# A helical minibinder on a DUF3144 protein

The binder covered a largely helical surface of a DUF3144 domain-containing protein from Pseudomonadota, where aromatic and aliphatic side chains lay among glutamates and loops bordered the edges. Two helices of the 72-residue minibinder supplied most of the contacts.

Target sequence: MAEETNQQPQQTQDGAQPQAGTQFPPEFFECVNEYLELTHKQSQKYGERNISLAVLFAAARFNAHVFLTLVKPIDAANERKPFLDYMTTMYRRMLNEHLDGFGEERGIDVGDSELADEYRAAGIKIGRLKQDAETAAANQ

Starting binder: NEAKRAFLSNIKATAEYIQKFPPELRRQYYGMLIRWVKIFIHKNKDAPKDIREAAKALLAKLERLYEEAKAE

The two are predicted to dock like this:
Amino acid sequence: MAEETNQQPQQTQDGAQPQAGTQFPPEFFECVNEYLELTHKQSQKYGERNISLAVLFAAARFNAHVFLTLVKPIDAANERKPFLDYMTTMYRRMLNEHLDGFGEERGIDVGDSELADEYRAAGIKIGRLKQDAETAAANQ
Amino acid sequence: NEAKRAFLSNIKATAEYIQKFPPELRRQYYGMLIRWVKIFIHKNKDAPKDIREAAKALLAKLERLYEEAKAE
């Protein structure tokens, strides 16, 4: 099973397999938008909370299938924990990225990002990091 | 270093695919790509000059595309 490296210093190694869309084919976002269009239509009929759960259920079922496609049966038991850790870490990172982006775009305080240290190191000032920089500059 | 060039090439190709999307989605996705490339630049300060310059050029392109989508 390929290992996720989002909290690693590495992001372009051979082991940097599909993660946060950085290694996906260019049509990745086209696929994402097709899913979002479906969730939008279904949400109008069934409610956003129900569809949010349905999407999580479907993603979990599909990714369990993918795990068993990629991993030899003899290795499945040993690869289970790394796989679960990878998938939950990737999903949590993507949630942070989207919350941070939506908050910045819509001018909403979404709280402290778990990616804040990475943003700060890269000079990315969004959300509370932007406000902290303004406060520090004012206190000069 | 070939993986780093592939990453930049994939981001560039992805940005091209995004051009077909409505402005709201283009803005959101370009914003995300900009942050990814900024993190890449920070983590690869010791990369060869061609990679560092390609990343800077890609960042500038993404920022232009973002502003264009924002203005629509």
């Amino acid at each position: 099973m390929a290992e996720e490296t989002n909290q690693q210093p590495q992001q372009t190694q051979d082991g940097a397999q599909p993660q946060a869309g950085t290694q996906f084919p260019p049509e990745f976002f086209e696929c994402v938008n097709e899913y979002l269009e479906l969730t939008h239509k279904q949400s109008q009929k069934y409610g956003e909370r129900n569809i949010s759960l349905a999407v999580l259920f479907a993603a979990a079922r599909f990714n369990a299938h993918v795990f068993l496609t990629l991993v030899k049966p003899i290795d499945a038991a040993n690869e289970r924990k790394p796989f679960l850790d990878y998938m939950t870490t990737m999903y949590r990172r993507m949630l942070n990225e989207h919350l941070d982006g939506f908050g910045e775009e819509r001018g909403i305080d979404v709280g402290d990002s778990e990616l804040a240290d990475e943003y700060r190191a890269a000079g990315i000032k969004i959300g509370r990091l932007k406000q902290d920089a303004e406060t520090a500059a004012a206190n000069q | 270093n070939e993986a780093k060039r592939a990453f930049l090439s994939n981001i560039k190709a992805t940005a091209e695919y995004i051009q077909k999307f409505p402005p709201e989605l283009r803005r959101q996705y370009y914003g995300m790509l900009i942050r990814w490339v900024k993190i890449f630049i920070h983590k690869n300060k010791d990369a060869p000059k061609d990679i560092r310059e390609a990343a800077k050029a890609l960042l500038a392109k993404l920022e232009r595309l973002y502003e264009e989508a924002k203005a629509e």

All structures were computed, as was every verdict on whether a change strengthened, weakened or maintained binding; nothing was measured. Each variant was built from and compared with the reference, the best design up to that point.

## The face of the second helix

Changing tyrosine 29 to asparagine and tryptophan 36 to leucine, both on the binder's second helix, gave a variant that scored below the reference. Tyr29 had rested against the target's Phe29 and hydrogen-bonded to its Asn33, while Trp36 lay on target Thr22. The variant had no reliable placement, perhaps because two large rings were lost at once.

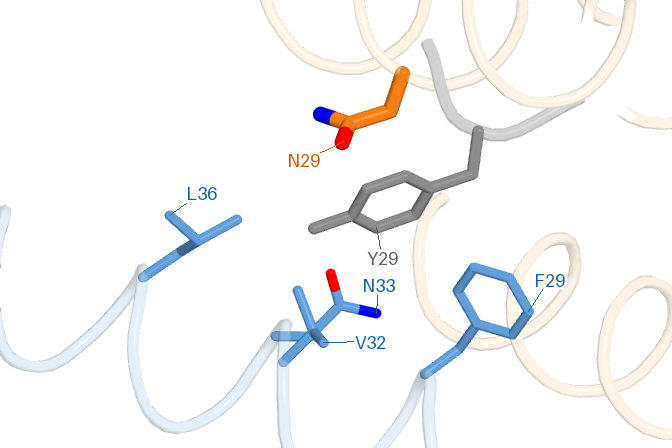
Tyrosine 29 to asparagine near Phe29 and Asn33, with the old side chain gray, the new one orange and target residues blue. Only one of the repeated predictions is pictured each time, with dashes for its possible hydrogen bonds; the text counts only contacts that most of the models share.

With tyrosine 29 to phenylalanine and histidine 42 to glycine, the modelled interaction weakened. Phenylalanine lacked the hydroxyl for bonding to target Asn33. Glycine removed a side chain that had covered target Ala121 and Ala122 and hydrogen-bonded to the Ala121 backbone. The pose was uncertain, and either loss could have mattered.

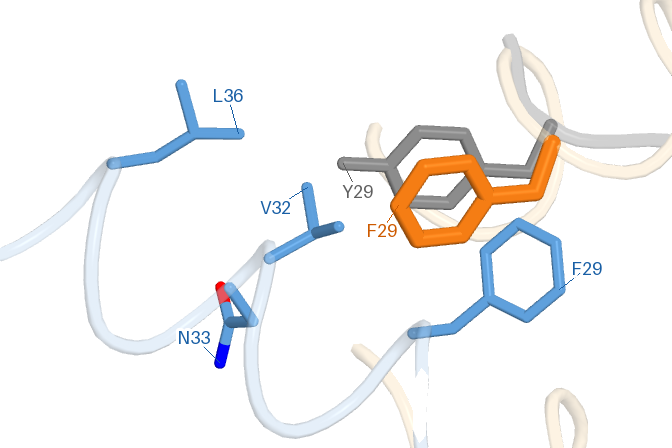
Tyrosine 29 to phenylalanine near target Phe29 and Asn33.

Alanine 3 to isoleucine with isoleucine 39 to tyrosine scored below the reference. Ala3, early in the first helix, had no persistent partner, but Ile39 had sat against target Glu118 and Ile124. A ring may have been too bulky there, though no dependable pose emerged to show it.

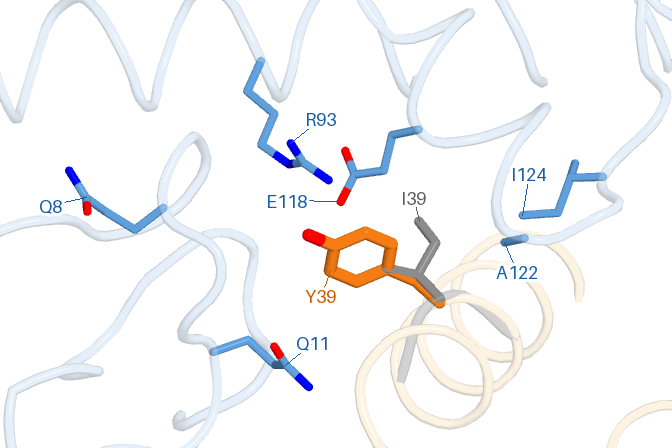
Isoleucine 39 to tyrosine, overlaid on the earlier pose, near target Glu118, Ala122 and Ile124.

Glutamine 28 to threonine with arginine 35 to glutamate weakened the modelled interaction. Gln28 had touched target Phe102, and Arg35 had stretched across target Ile124 and Ile126. Both replacements were shorter, and glutamate brought negative charge to an acidic neighborhood, possibly explaining why the binder found no settled position.

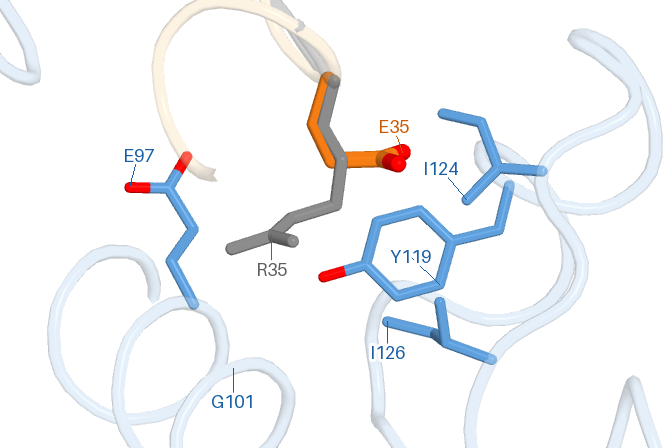
Arginine 35 to glutamate, overlaid on the earlier pose, near target Glu97, Ile124 and Ile126.

The variant carrying arginine 35 to glutamine and lysine 38 to alanine scored below the reference, which remained the starting design. Both original residues had leaned on target Ile124. Their long carbon chains can shield a hydrophobic group, so shortening both probably uncovered it, although this pose was also unreliable.

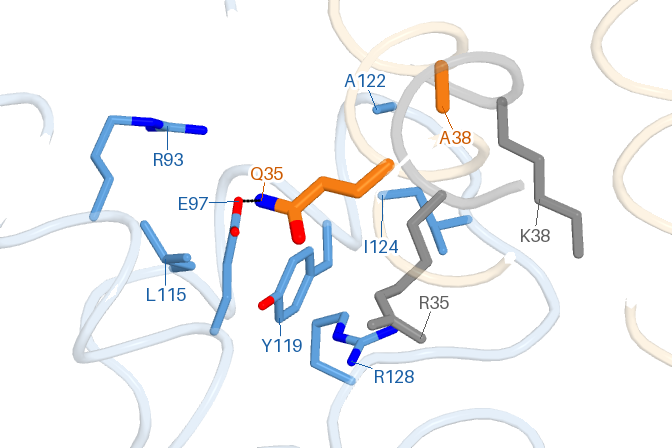
Arginine 35 to glutamine and lysine 38 to alanine near target Tyr119 and Ile124.

## The binder's N-terminus and the His98 patch

Lysine 4 to glycine scored about level with the reference and was not kept. Neither residue made lasting contact from the start of the first helix, so there was apparently little to lose.

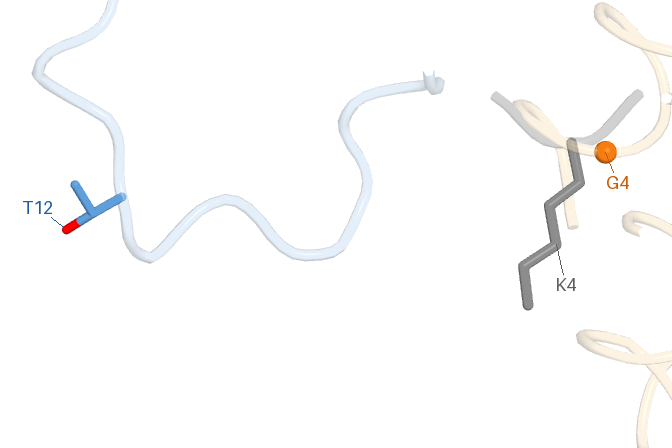
Lysine 4 to glycine near target Thr12.

Glutamine 28 to histidine made the modelled interaction much stronger, and this variant became the reference. Where glutamine had touched only target Phe102, histidine nestled against His98, Gly101, Phe102 and Glu105, hydrogen-bonding to His98 and Glu105. A compact ring with two polar nitrogens seemed well matched to this partly aromatic, partly polar patch. Binder Arg35 also reached target Tyr119, while binder Arg27 lost its salt bridge to Glu105.

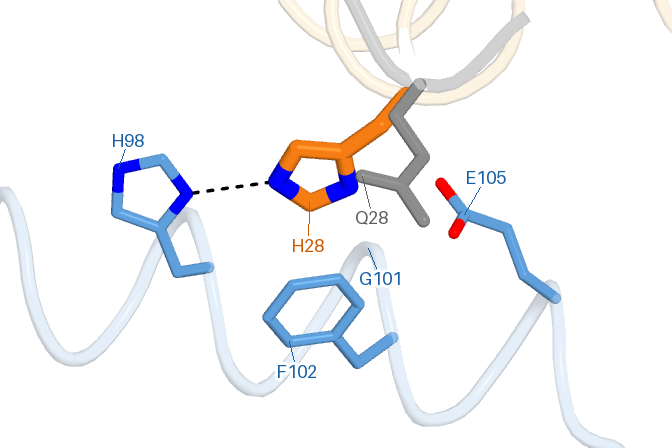
Glutamine 28 to histidine near target His98, Gly101, Phe102 and Glu105.

Phenylalanine 7 to leucine with arginine 27 to proline scored below the new reference. Leu7 sat more closely on target Thr22 than phenylalanine had, but Pro27 only grazed target Glu105, and binder Ile18 came off target Phe29. Proline, which lacks a backbone amide hydrogen, may have disturbed the second helix, but its effect was not isolated.

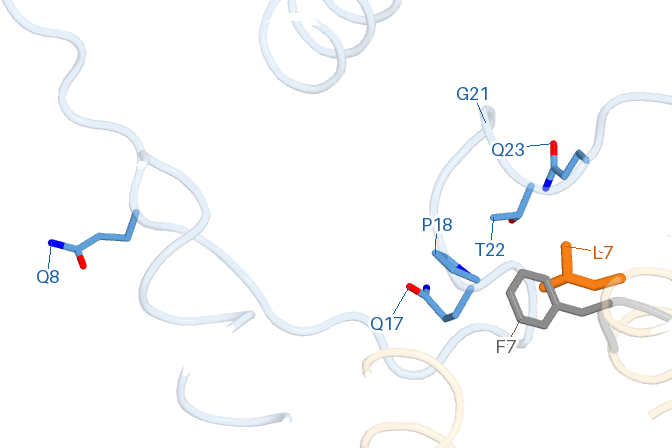
Phenylalanine 7 to leucine near target Gly21 and Thr22.

Glutamate 2 to threonine with alanine 3 to glycine left the modelled interaction essentially unchanged, and the reference stayed. Position 2 had no regular partner either way, and the lost contact between Ala3 and target Pro9 seemed dispensable.

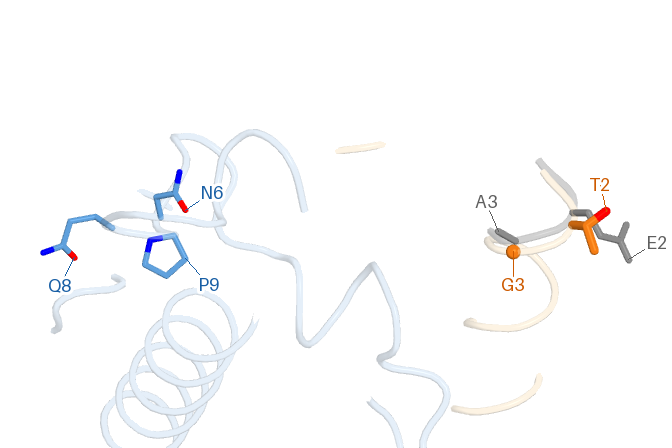
Glutamate 2 to threonine and alanine 3 to glycine near target Asn6, Gln8 and Pro9.

## Around target Phe29 and His98

The modelled interaction grew weaker with phenylalanine 7 to leucine and tyrosine 29 to isoleucine. Position 7 remained marginal, now brushing target Pro18 and Gln23. Ile29 still met target Phe29, binder Met32 joined it there, and binder Leu25 reached target Asn33. These contacts did not explain the decline, though isoleucine may have fitted less well than a flat ring.

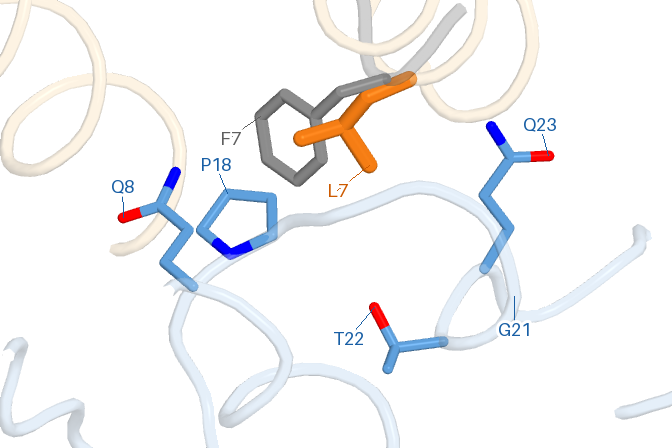
Phenylalanine 7 to leucine near target Pro18, Thr22 and Gln23.

Asparagine 10 to glutamine with histidine 28 to tyrosine scored below the reference. Position 10 only skimmed the target's N-terminal loop in both forms. Tyr28 kept the hydrogen bond to target His98 and the packing on Gly101 and Phe102, but let go of Glu105. Binder Arg27 regained its salt bridge, and Arg35 left target Tyr119. The larger ring probably could not reproduce histidine's bonding geometry.

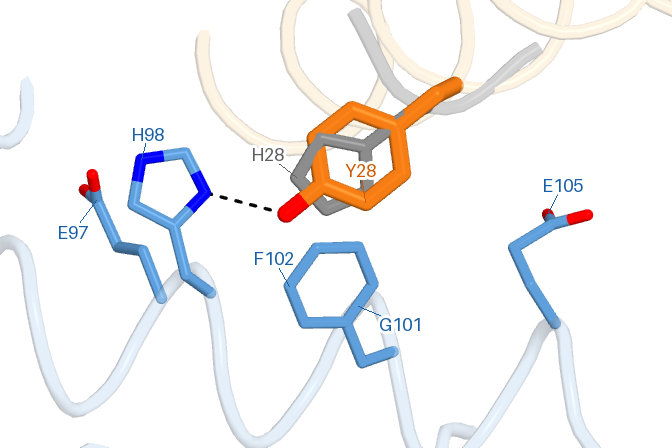
Histidine 28 to tyrosine near target His98, Phe102 and Glu105.

Alanine 13 to tyrosine with histidine 28 to aspartate scored far below the reference. The complex had no trustworthy pose. Aspartate would have replaced the ring with a negative charge beside target Glu105, while tyrosine added bulk where Ala13 had just reached target Pro26. Repulsion, crowding or both may have been responsible.

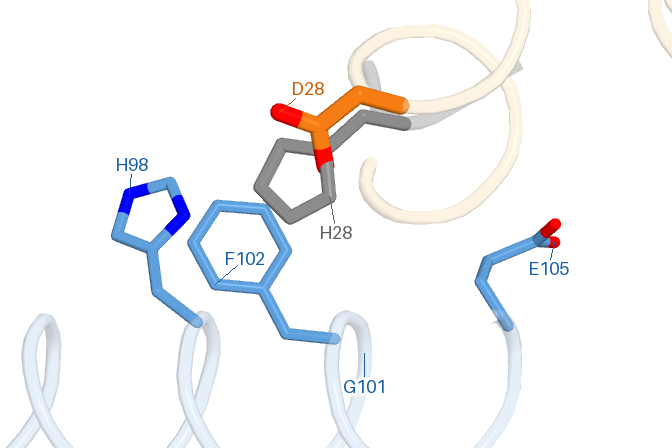
Histidine 28 to aspartate near target His98, Phe102 and Glu105.

## The Ile124 loop and the acidic edges

On its own, arginine 35 to valine weakened the modelled interaction. Valine retained target Tyr119 and Ile124 but no longer reached Ile126. Hydrophobicity alone was apparently insufficient, and arginine's length or charge seemed to count.

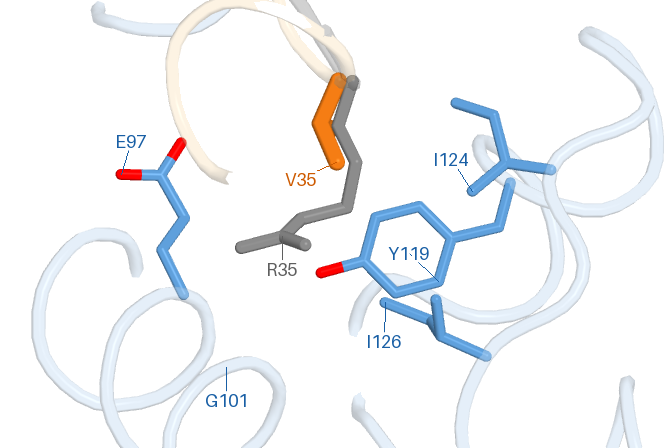
Arginine 35 to valine near target Tyr119, Ile124 and Ile126.

Phenylalanine 21 to leucine with arginine 35 to methionine scored below the reference. In the loop between the binder's helices, position 21 traded target Phe29 and Glu30 for Asn33. Methionine, though longer than valine, also missed target Ile126. That fitted a need for arginine's reach, but the loop change could have contributed.

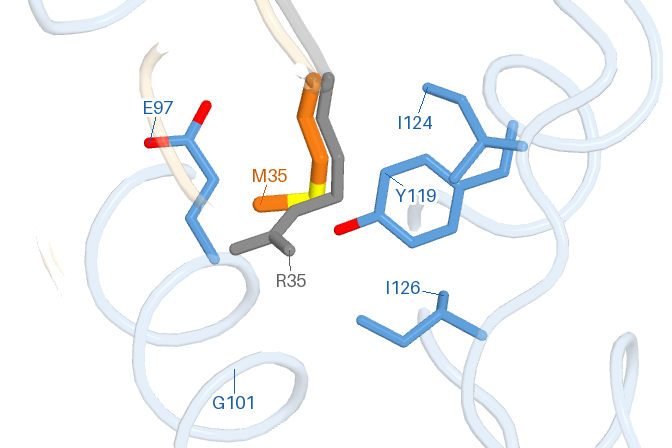
Arginine 35 to methionine near target Tyr119, Ile124 and Ile126.

Tyrosine 17 to tryptophan with arginine 27 to lysine scored on a par with the reference and was not adopted. From the first helix, Trp17 covered target Pro26, Glu27 and Glu30 as tyrosine had, without the hydrogen bond to Glu30. Lys27 stayed against target Glu105. Conserved packing seemed sufficient.

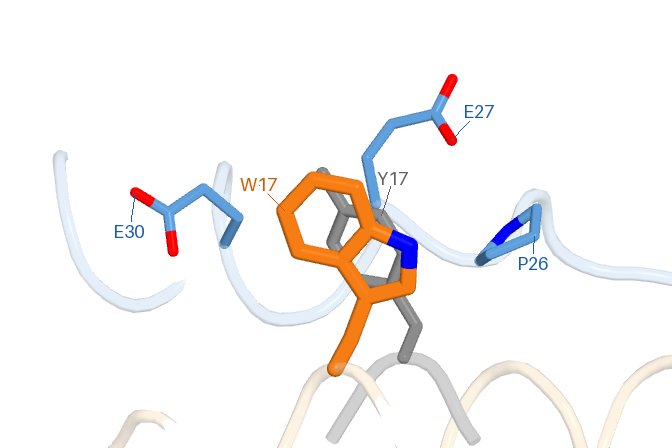
Tyrosine 17 to tryptophan near target Pro26, Glu27 and Glu30.

The modelled interaction became much weaker with glutamate 2 to glycine and isoleucine 39 to leucine. Position 2 stayed off the interface, but Leu39 exchanged target Glu118 and Ile124 for Pro18 and Tyr119, and the pose shifted. Binder His28 lost target Glu105, and Arg35 lost target Ile126. New salt bridges from binder Glu24, Arg27 and Arg35 to target Arg106, Glu105 and Glu97, respectively, did not compensate. Leucine's different branching was the likelier cause.

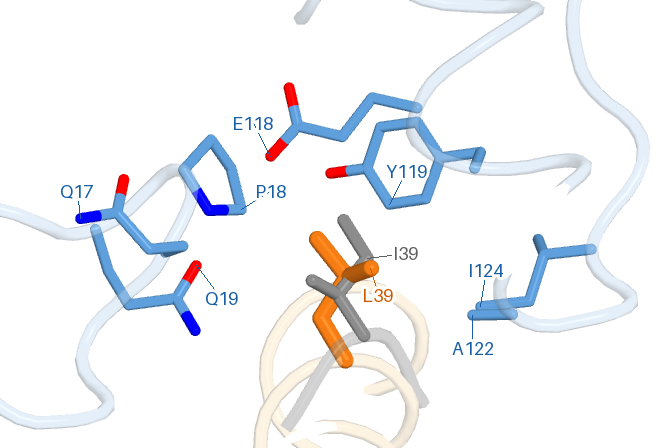
Isoleucine 39 to leucine near target Pro18, Glu118, Tyr119 and Ile124.

Arginine 27 to valine made no appreciable difference to the modelled interaction, so arginine stayed. Valine lay against target Glu105 just as arginine had, suggesting that positive charge was unnecessary here with His28 in place.

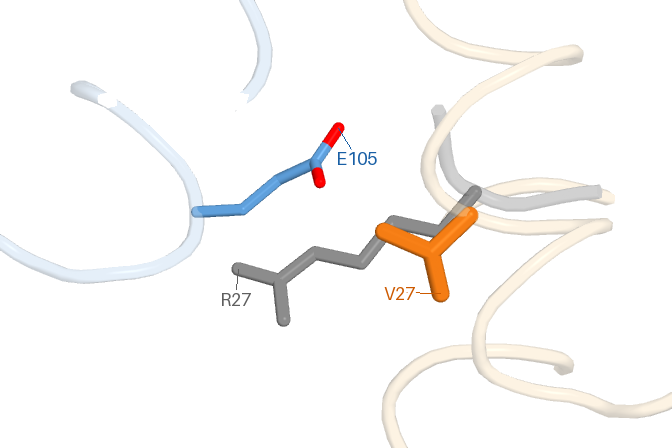
Arginine 27 to valine near target Glu105.

## Target Phe29 and the loop before it

Phenylalanine 7 to arginine with leucine 33 to phenylalanine scored above the reference and replaced it. Arg7 only brushed target Ala20 and Thr22. Leu33, on the second helix, had lacked a stable partner, whereas Phe33 reached target Phe29, and binder Trp36 picked up target Gly21. The new aromatic contact was the more plausible source of the gain, although the changes came together.

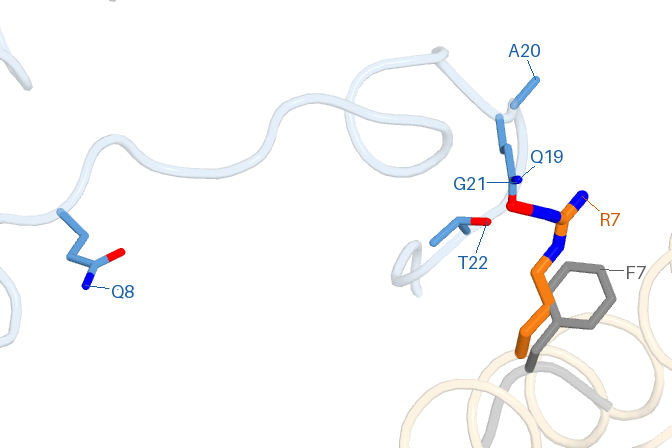
Phenylalanine 7 to arginine near target Ala20, Gly21 and Thr22.

Arginine 7 to phenylalanine with threonine 14 to serine strengthened the modelled interaction, and both changes were kept. The restored Phe7 lightly touched target Gln23 and Phe24. Ser14, on the first helix, retained threonine's packing on target Phe29 and added hydrogen bonds to the backbone of target Phe24 and Pro25, perhaps because losing a methyl group allowed a closer approach.

The pose shifted, bringing binder Asn10, Ala13 and Tyr17 against target Pro25, Pro26 and Glu30, respectively. Asn10 gave up its hydrogen bond to the Phe24 backbone, Tyr17 left target Glu27, and binder Lys20 lost its salt bridge to Glu30. Serine's share of the gain was not isolated.

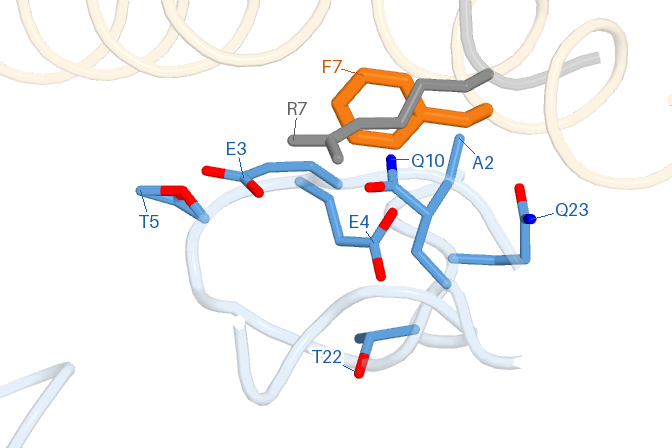
Arginine 7 to phenylalanine near target Thr22 and Gln23.

## The assembled interface

This variant was the best overall, scoring far above the start with a confidently predicted interface. It differed from the start by threonine 14 to serine, glutamine 28 to histidine and leucine 33 to phenylalanine.

Final binder: NEAKRAFLSNIKASAEYIQKFPPELRRHYYGMFIRWVKIFIHKNKDAPKDIREAAKALLAKLERLYEEAKAE

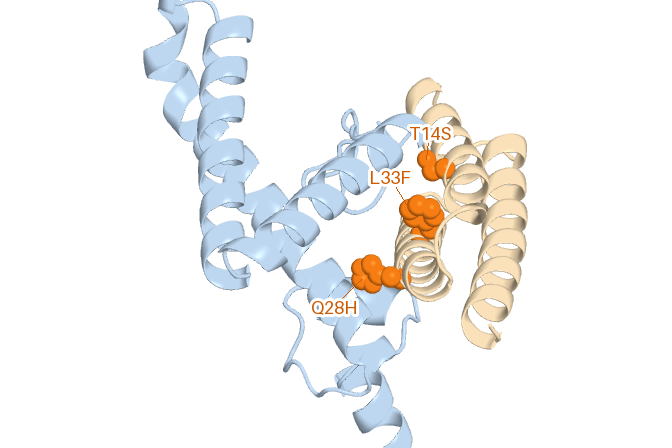
The final complex, with the target pale blue, the binder pale orange and side chains differing from the start as orange spheres.

The predictions favored histidine at binder position 28 most clearly, as a compact ring that hydrogen-bonded to target His98 and Glu105 while packing on Phe102. Around target Phe29 they favored hydrophobic cover from binder Tyr17, Ile18, Tyr29 and Phe33, with a small hydroxyl at 14 for the nearby target backbone. At the target's Ile124 loop they favored a long arginine at 35 and a β-branched isoleucine at 39, flanked by Lys38 and His42. Most of these preferences came from paired changes and remained tentative.

Binder positions 2 to 4 were tolerant, and 27 accepted lysine or valine. The predictions argued against shortening Arg35, replacing Tyr29 or Ile39, placing acidic side chains at 28 or 35, and trading the His28 and Arg35 contacts for salt bridges.